A protein surface built from helix, strand and loop poses a mixed chemical problem. Nonpolar side chains lie among acidic groups and exposed backbone, and a partner that covers them must make up for the water it displaces. The target here, a bacterial BMC domain-containing protein, presented such a surface to a three-helix minibinder of 64 residues.

Target sequence: MIELTSIAKGIYATDMMIKAANIEVVSATPVCPGKYIAIIQGDVAAVESSINAGVRASEEYLVDSFILANVHPAVFPAITATTLPDGSGALGVMESFSMASMIMAADAALKTAEIQALELRLGSGLGGKAYFTFTGDVAAVNEAVEAGKVMAMEKGLLVDVAIMPSPAKKLWQALF

Starting binder: SPNYSDAEFIALVRRSLELRRQVLASGGGDRAALREHNEIARKIIRALANGRYVDIYLRVVRAN

Computed backbone of the complex, before any changes:
């Protein structure tokens, strides 16, 4: 992932990343206010080459970049909002100051605990904040929160956490 | 590892999106559609470990 303060430079840097190696674009979009993000997927070596090219192309507009090897595949449906809750179990929510730390925390949670990812909302309309919602049994949701906290605490970027062991039926209906 | 043809994987993703629409239209009351959706979602997620299917997935989702 790379994040920039220029949309024009962001589009250009994304083109350079695509040309540098065989990668797939997960997301390449402007985000409010006046930022641009590009998320790519591929083999570790390909992703490293592409991110390095994107970082160079970004120049002074680069805000942040990161590489996450072998991201958990459930992240993709969560980003695209194509998931469905089954209306049972516990509900967990994590909130972070940055898109990078939220993706990293979500990946750690999914790799550690038997949870279902619901939404991973990144920066759009959230003042640069991100959040991750997930379900599972209470023990799994607690494990997921602890794994994500460890990741987010290393970055100092965790905003808040909420765990609802037995969410109200009306809350589940609002999430449909 | 899953070994879907492009056409098979496209159909799987489209079926998942259709079931999602049916569950949402029922306010979550269509439990059979929800169960089938979640079974298909597990198959899709397993396939998305391979970057080949990620591009197909994103194209189908954007088109629907």
């Amino acid at each position: 992932m790379i994040e920039l303060t220029s949309i024009a430079k962001g589009i250009y840097a994304t083109d350079m990343m695509i040309k540098a190696a065989n990668i797939e674009v997960v997301s390449a979009t402007p985000v409010c206010p006046g930022k641009y993000i590009a998320i790519i997927q591929g083999d570790v070596a390909a992703v490293e080459s592409s991110i390095n090219a994107g970082v160079r192309a970004s120049e002074e507009y680069l805000v942040d970049s990161f590489i996450l090897a072998n991201v958990h595949p459930a992240v993709f449906p969560a980003i695209t909002a194509t998931t469905l809750p089954d209306g049972s179990g516990a509900l967990g929510v994590m909130e972070s100051f940055s898109m990078a730390s939220m993706i990293m925390a979500a990946d750690a949670a999914l790799k550690t605990a038997e949870i279902q990812a619901l939404e991973l909302r990144l920066g759009s309309g959230l003042g640069g904040k991100a959040y991750f919602t997930f379900t599972g049994d209470v023990a799994a949701v607690n494990e997921a929160v602890e794994a994500g906290k460890v990741m987010a605490m290393e970055k100092g970027l965790l905003v808040d956490v909420a765990i609802m062991p037995s969410p109200a039926k009306k809350l589940w209906q609002a999430l449909f | 590892s899953p070994n879907y043809s492009d056409a098979e994987f496209i159909a799987l993703v489209r079926r998942s999106l259709e079931l999602r629409r049916q569950v949402l239209a029922s306010g979550g009351g269509d439990r059979a559609a929800l169960r089938e959706h979640n079974e298909i979602a597990r198959k899709i997620i397993r396939a998305l470990a391979n970057g080949r299917y990620v591009d197909i997935y994103l194209r189908v989702v954007r088109a629907n």

All structures and binding outcomes were computed from models of the interface, not measured. Each variant was made from, and compared with, the best design up to that point, called the baseline.

## Variant 1: N50S

In this binder, N50S was predicted to leave binding about the same. Neither Asn50, in a binder loop, nor the serine replacing it touched the target consistently. Elsewhere, binder Ala49 met target Pro73 and binder Arg62 formed a salt bridge with target Glu24, without evident benefit. The starting design remained the baseline.

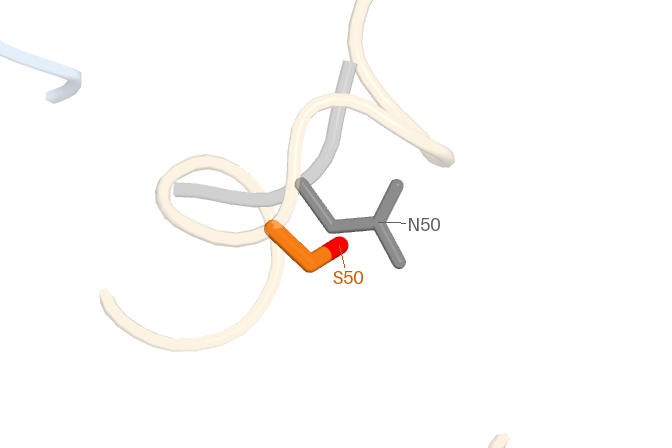
N50S, with the old binder laid onto the new pose, the old side chain gray and the new orange; target residues, blue in close-ups, are too distant to appear. Here and below, any dashes link polar atoms that lie close in one sampled model; a bond that most other predictions lack is treated as absent in the text.

## Variant 2: R20L

Given R20L, the binder was expected to hold the target far less strongly. Arg20, on helix 1, had hydrogen-bonded to the backbone of target Ala81 and Thr83 while lying against Thr82 and Leu84. Leucine kept the packing, but its side chain cannot donate hydrogen bonds, which probably explained the loss. The mutation was dropped.

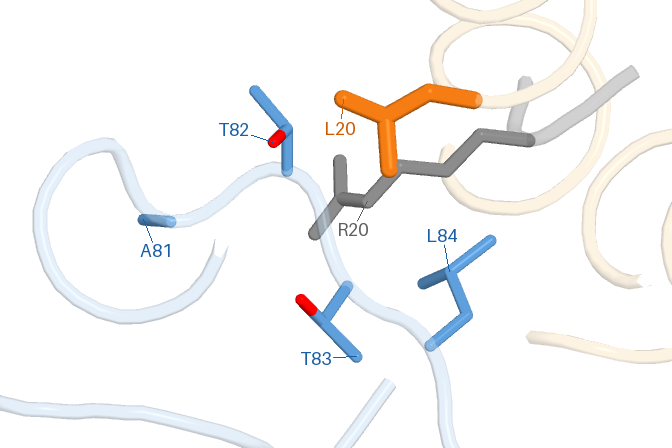
R20L with target Ala81, Thr82, Thr83 and Leu84.

## Variant 3: V54I

With V54I, the modelled complex seemed about as tightly bound. Val54, on helix 3, rested against target Phe76, and isoleucine kept that contact while also reaching Gln41. The extra carbon was apparently tolerated without advantage, and the baseline stood.

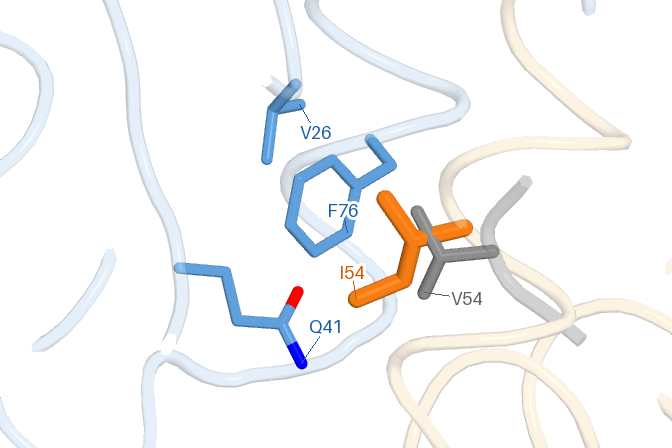
V54I with target Val26, Gln41 and Phe76.

## Variant 4: V61N

V61N reduced predicted binding. Val61, on helix 3, had packed against target Thr82, whereas asparagine only grazed Thr80 and Thr82. Binder Arg20 also lost its hydrogen bond to the target's Thr83 backbone. A polar amide seemed a poor substitute for a compact hydrocarbon here, and valine was kept.

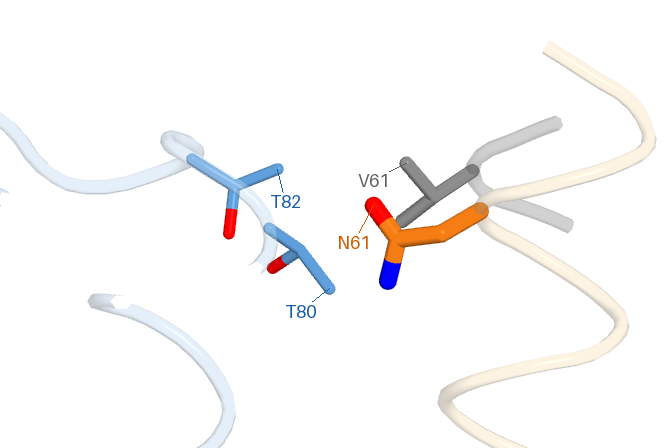
V61N with target Thr80 and Thr82.

## Variant 5: R20I and L48T

Carrying R20I and L48T, the binder was predicted to bind far less strongly. The mutations removed the group with which Arg20 bonded to the target backbone and shortened Leu48, on helix 2, which had covered target Phe76 and Pro77. No reliable binding arrangement emerged, and the two effects could not be separated. Neither was retained.

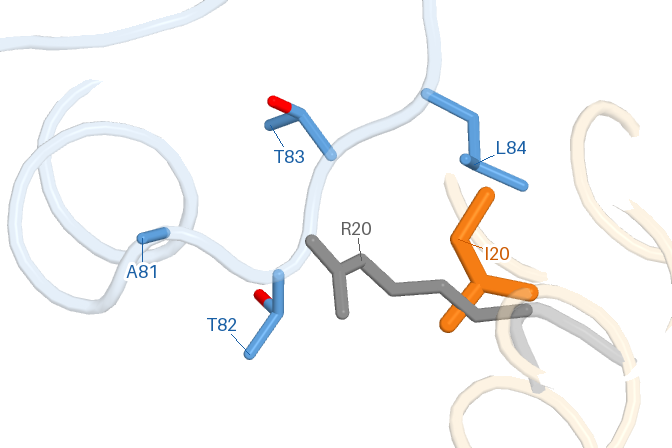
R20I, with the variant laid onto the earlier design's pose, beside target Ala81, Thr82, Thr83 and Leu84.

## Variant 6: L17H and V54T

With L17H and V54T, the computed complex appeared much more loosely bound. Leu17, on helix 1, had contacted target Thr82, and binder Val54 had contacted target Phe76. Making both positions more polar may have spoiled that packing, but the binder's placement was too uncertain to show how. The pair was discarded.

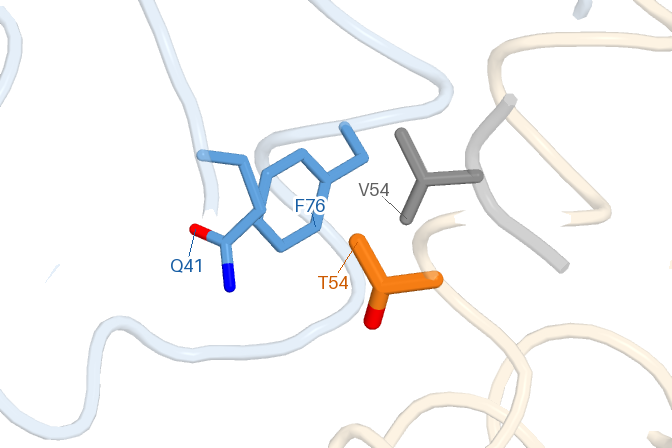
V54T with target Gln41 and Phe76.

## Variant 7: S16L

In this binder, S16L boosted predicted binding. Ser16, on helix 1, had no persistent target contact, and leucine only brushed target Thr82. Elsewhere, binder Asn38 gained a hydrogen bond to the target's Leu84 backbone, and binder Ile45 reached target Pro77. The benefit may have been indirect, since leucine favors a helix more than serine does. This variant became the baseline.

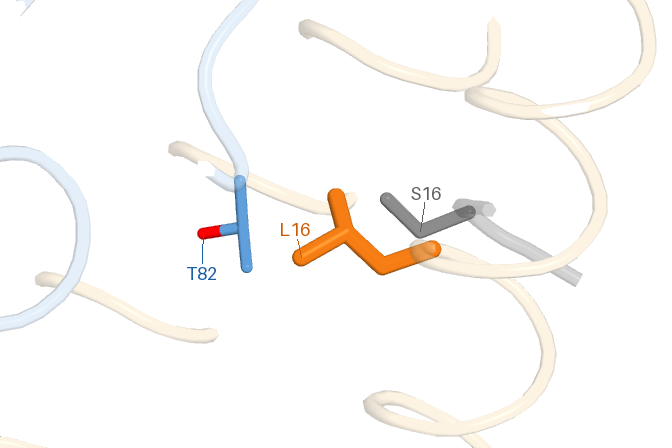
S16L with target Thr82.

## Variant 8: D55I

After D55I, the binder was expected to bind far less strongly. Asp55, on helix 3, had lain against target Glu24, so removing a like charge might have seemed helpful. Isoleucine, however, offers a carboxylate no polar partner and may have hindered its hydration. That explanation was tentative, because the variant could not be placed reliably on the target. The baseline stood.

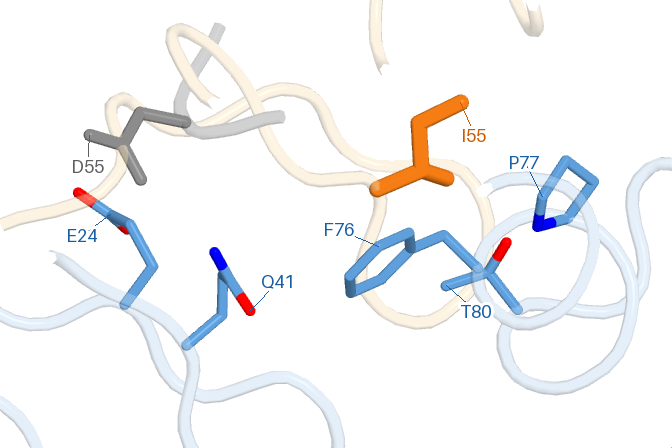
D55I, with the variant laid onto the earlier design's pose, beside target Glu24, Gln41, Phe76, Pro77 and Thr80.

## Variant 9: N38Q and D55R

With N38Q and D55R, the modelled complex seemed more tightly bound. On helix 2, Gln38 preserved the hydrogen bond to the target's Leu84 backbone and added contact with Asp86. Binder Arg55 formed a salt bridge with target Glu24, replacing like charges with opposite ones.

Binder His37 also shifted its hydrogen bond from the backbone of target Thr82 to that of Leu84, and binder Arg62 gained one to the backbone of target Val25. Charge pairing was a plausible cause of the gain, although this variant isolated neither mutation. Both joined S16L in the baseline.

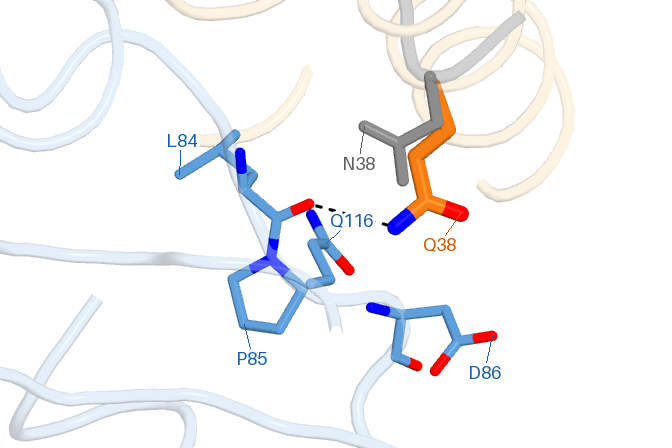
N38Q with target Leu84, Pro85, Asp86 and Gln116.

## Variant 10: R20K and N50S

Together, R20K and N50S reduced predicted binding. Lysine kept arginine's hydrogen bond to the target's Ala81 backbone and its packing against Thr82 and Leu84, while binder Ser50 made no lasting contact. These local contacts did not explain the decline, though farther away binder Arg59 and Arg62 lost their links to target Glu24 and Val25, respectively. The earlier neutrality of N50S cast suspicion on lysine. Neither mutation was kept.

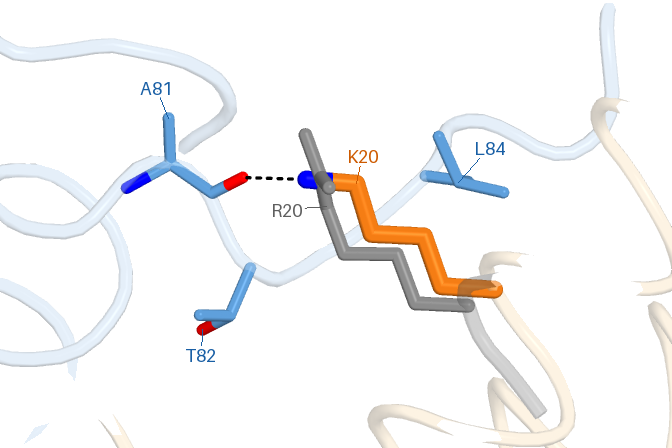
R20K with target Ala81, Thr82 and Leu84.

## Variant 11: L17Y

Given L17Y, the binder was predicted to hold the target far less strongly. Tyrosine retained leucine's contact with target Thr82 and even added a hydrogen bond to it, but binder Val61 lost its packing against the same threonine. The larger ring may have crowded a closely fitted region, at a cost that new hydrogen bonding could not repay. Leucine stayed.

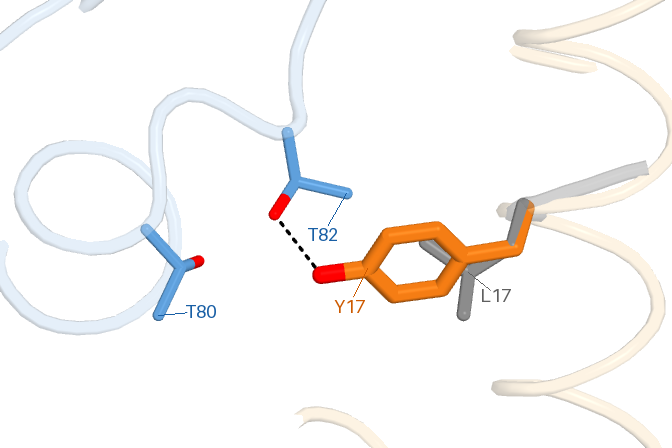
L17Y with target Thr80 and Thr82.

## Variant 12: H37F

With H37F, the computed complex appeared about as tightly bound. On helix 2, phenylalanine gave up histidine's hydrogen bond to the target's Leu84 backbone but lay against both Thr83 and Leu84. This packing, with gains elsewhere such as a bond from binder Arg20 to the target's Thr83 backbone, may have balanced the loss. The baseline was unchanged.

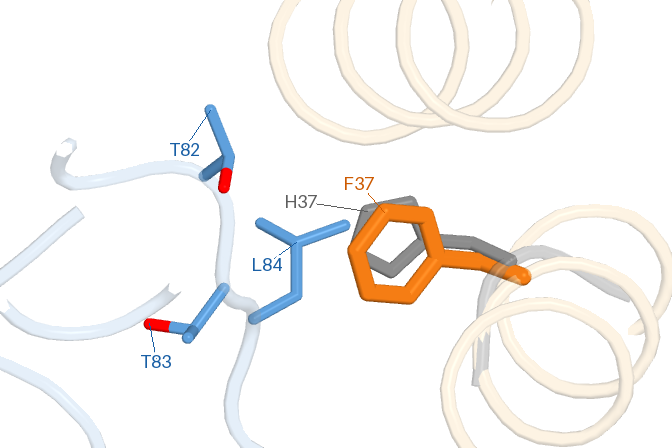
H37F with target Thr82, Thr83 and Leu84.

## Variant 13: Q38R and I45W

In this binder, Q38R and I45W greatly reduced predicted binding. Arg38 exchanged glutamine's hydrogen bond to the target's Leu84 backbone for a salt bridge with Asp86, and binder His37 lost its bond to Leu84 too. Also on helix 2, Trp45 kept isoleucine's contacts with target Pro73 and Ala74 and extended to His72. The lost backbone bonds, the bulky indole or both could have been responsible. The pair was dropped.

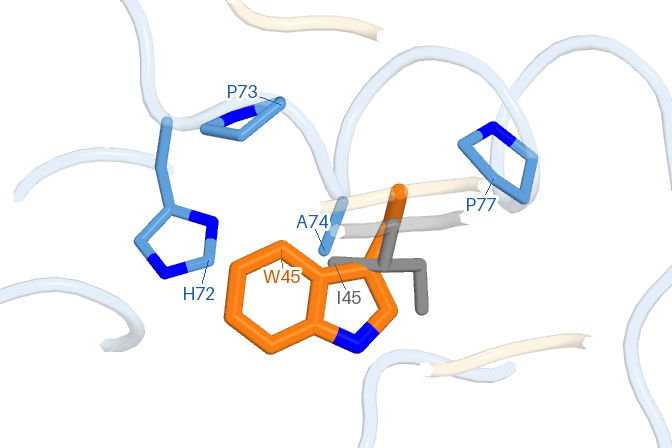
I45W with target His72, Pro73, Ala74 and Pro77.

## Variant 14: L12M and Q38N

Carrying L12M and Q38N, the binder was expected to bind about as strongly. Position 12, on helix 1, had no regular target contact with either side chain. Binder Asn38 still bonded to the target's Leu84 backbone, although it no longer packed against Asp86. That glutamine could be reverted so cheaply suggested that D55R had supplied most of the gain in variant 9. The baseline kept Leu12 and Gln38.

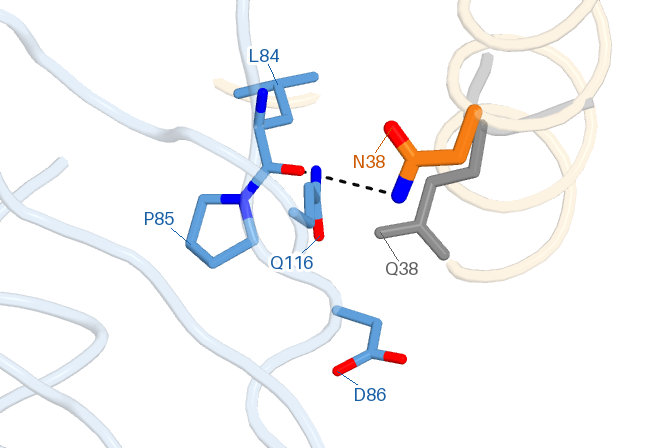
Q38N with target Leu84, Pro85, Asp86 and Gln116.

## Variant 15: L48F

With L48F, the modelled complex seemed more loosely bound. In the baseline, binder Leu48 lay against target Pro73 and Pro77, and phenylalanine touched both as well as Phe76. The contacts did not account for the decline, although a rigid ring may have fitted this helical surface less comfortably. Leucine was retained.

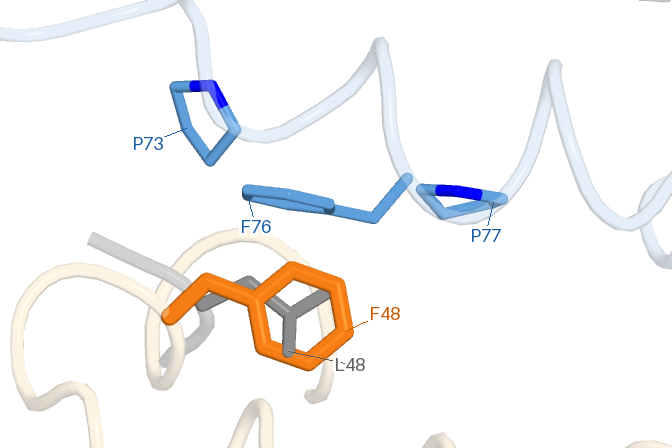
L48F with target Pro73, Phe76 and Pro77.

## Variant 16: R20L and A49L

R20L and A49L together sharply reduced predicted binding. Binder Leu20 again preserved packing but lost the hydrogen bond to the target's Ala81 backbone. On helix 2, Leu49 settled against target Pro73, which alanine had scarcely reached. Since R20L alone had been very costly, it was the likelier cause, and neither mutation was adopted.

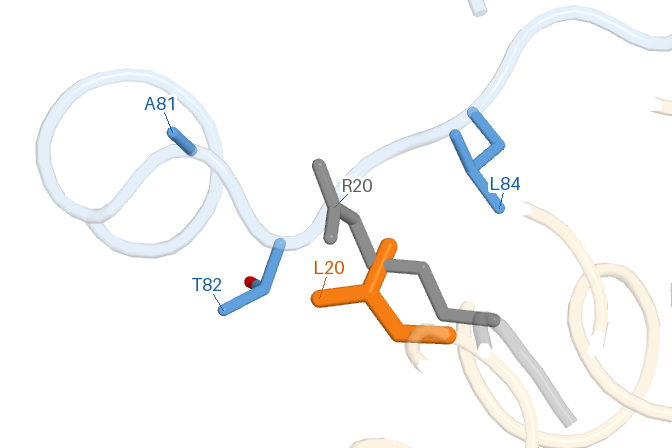
R20L with target Ala81, Thr82 and Leu84.

## The resulting design

The best design was variant 9, which carried S16L, N38Q and D55R. It was predicted to bind far better than the starting binder, and its interface was modelled with confidence.

Final binder: SPNYSDAEFIALVRRLLELRRQVLASGGGDRAALREHQEIARKIIRALANGRYVRIYLRVVRAN

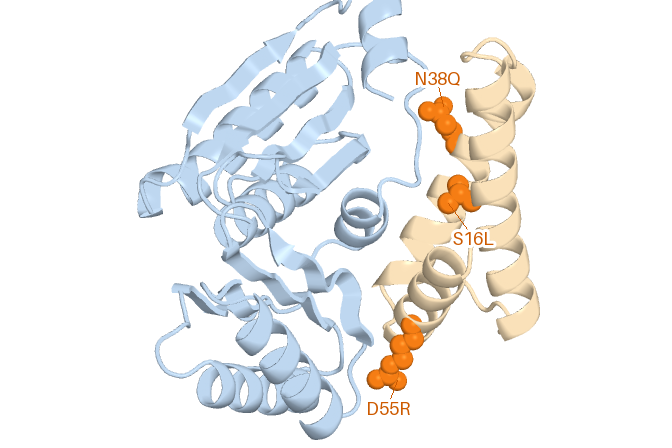
The whole final complex, with the target pale blue, the binder pale orange and the side chains that differ from the start as orange spheres.

Along the target loop from Ala81 to Asp86, the predictions favored hydrogen bonds to the backbone, surrounded by aliphatic packing. Binder Arg20 was central, and every variant that replaced it fared worse, even the one with lysine. Binder Arg31, His37 and Gln38 also bonded to this backbone, although position 37 tolerated phenylalanine and position 38 either amide. Binder Leu17 and Val61 covered target Thr82, with leucine preferred to serine at nearby position 16, while binder Val23 and Leu24 covered target Leu84.

Against the target helix from Pro73 to Thr80, the favored binder used moderately sized nonpolar side chains: Ile45, Leu48 and Val54, with isoleucine equally acceptable at 54. Binder Tyr57, which was never varied, added hydrogen bonds to target Thr80 and Thr82. Beside target Glu24, the models favored positive charge, supplied by binder Arg55 and Arg59.

The predictions argued against hydrocarbon side chains at binder positions 20 and 55, asparagine at 61, and aromatic rings at 17, 48 and, less certainly, 45. On the whole they favored side chains matched to the local shape and polarity over those that simply touched more of the target.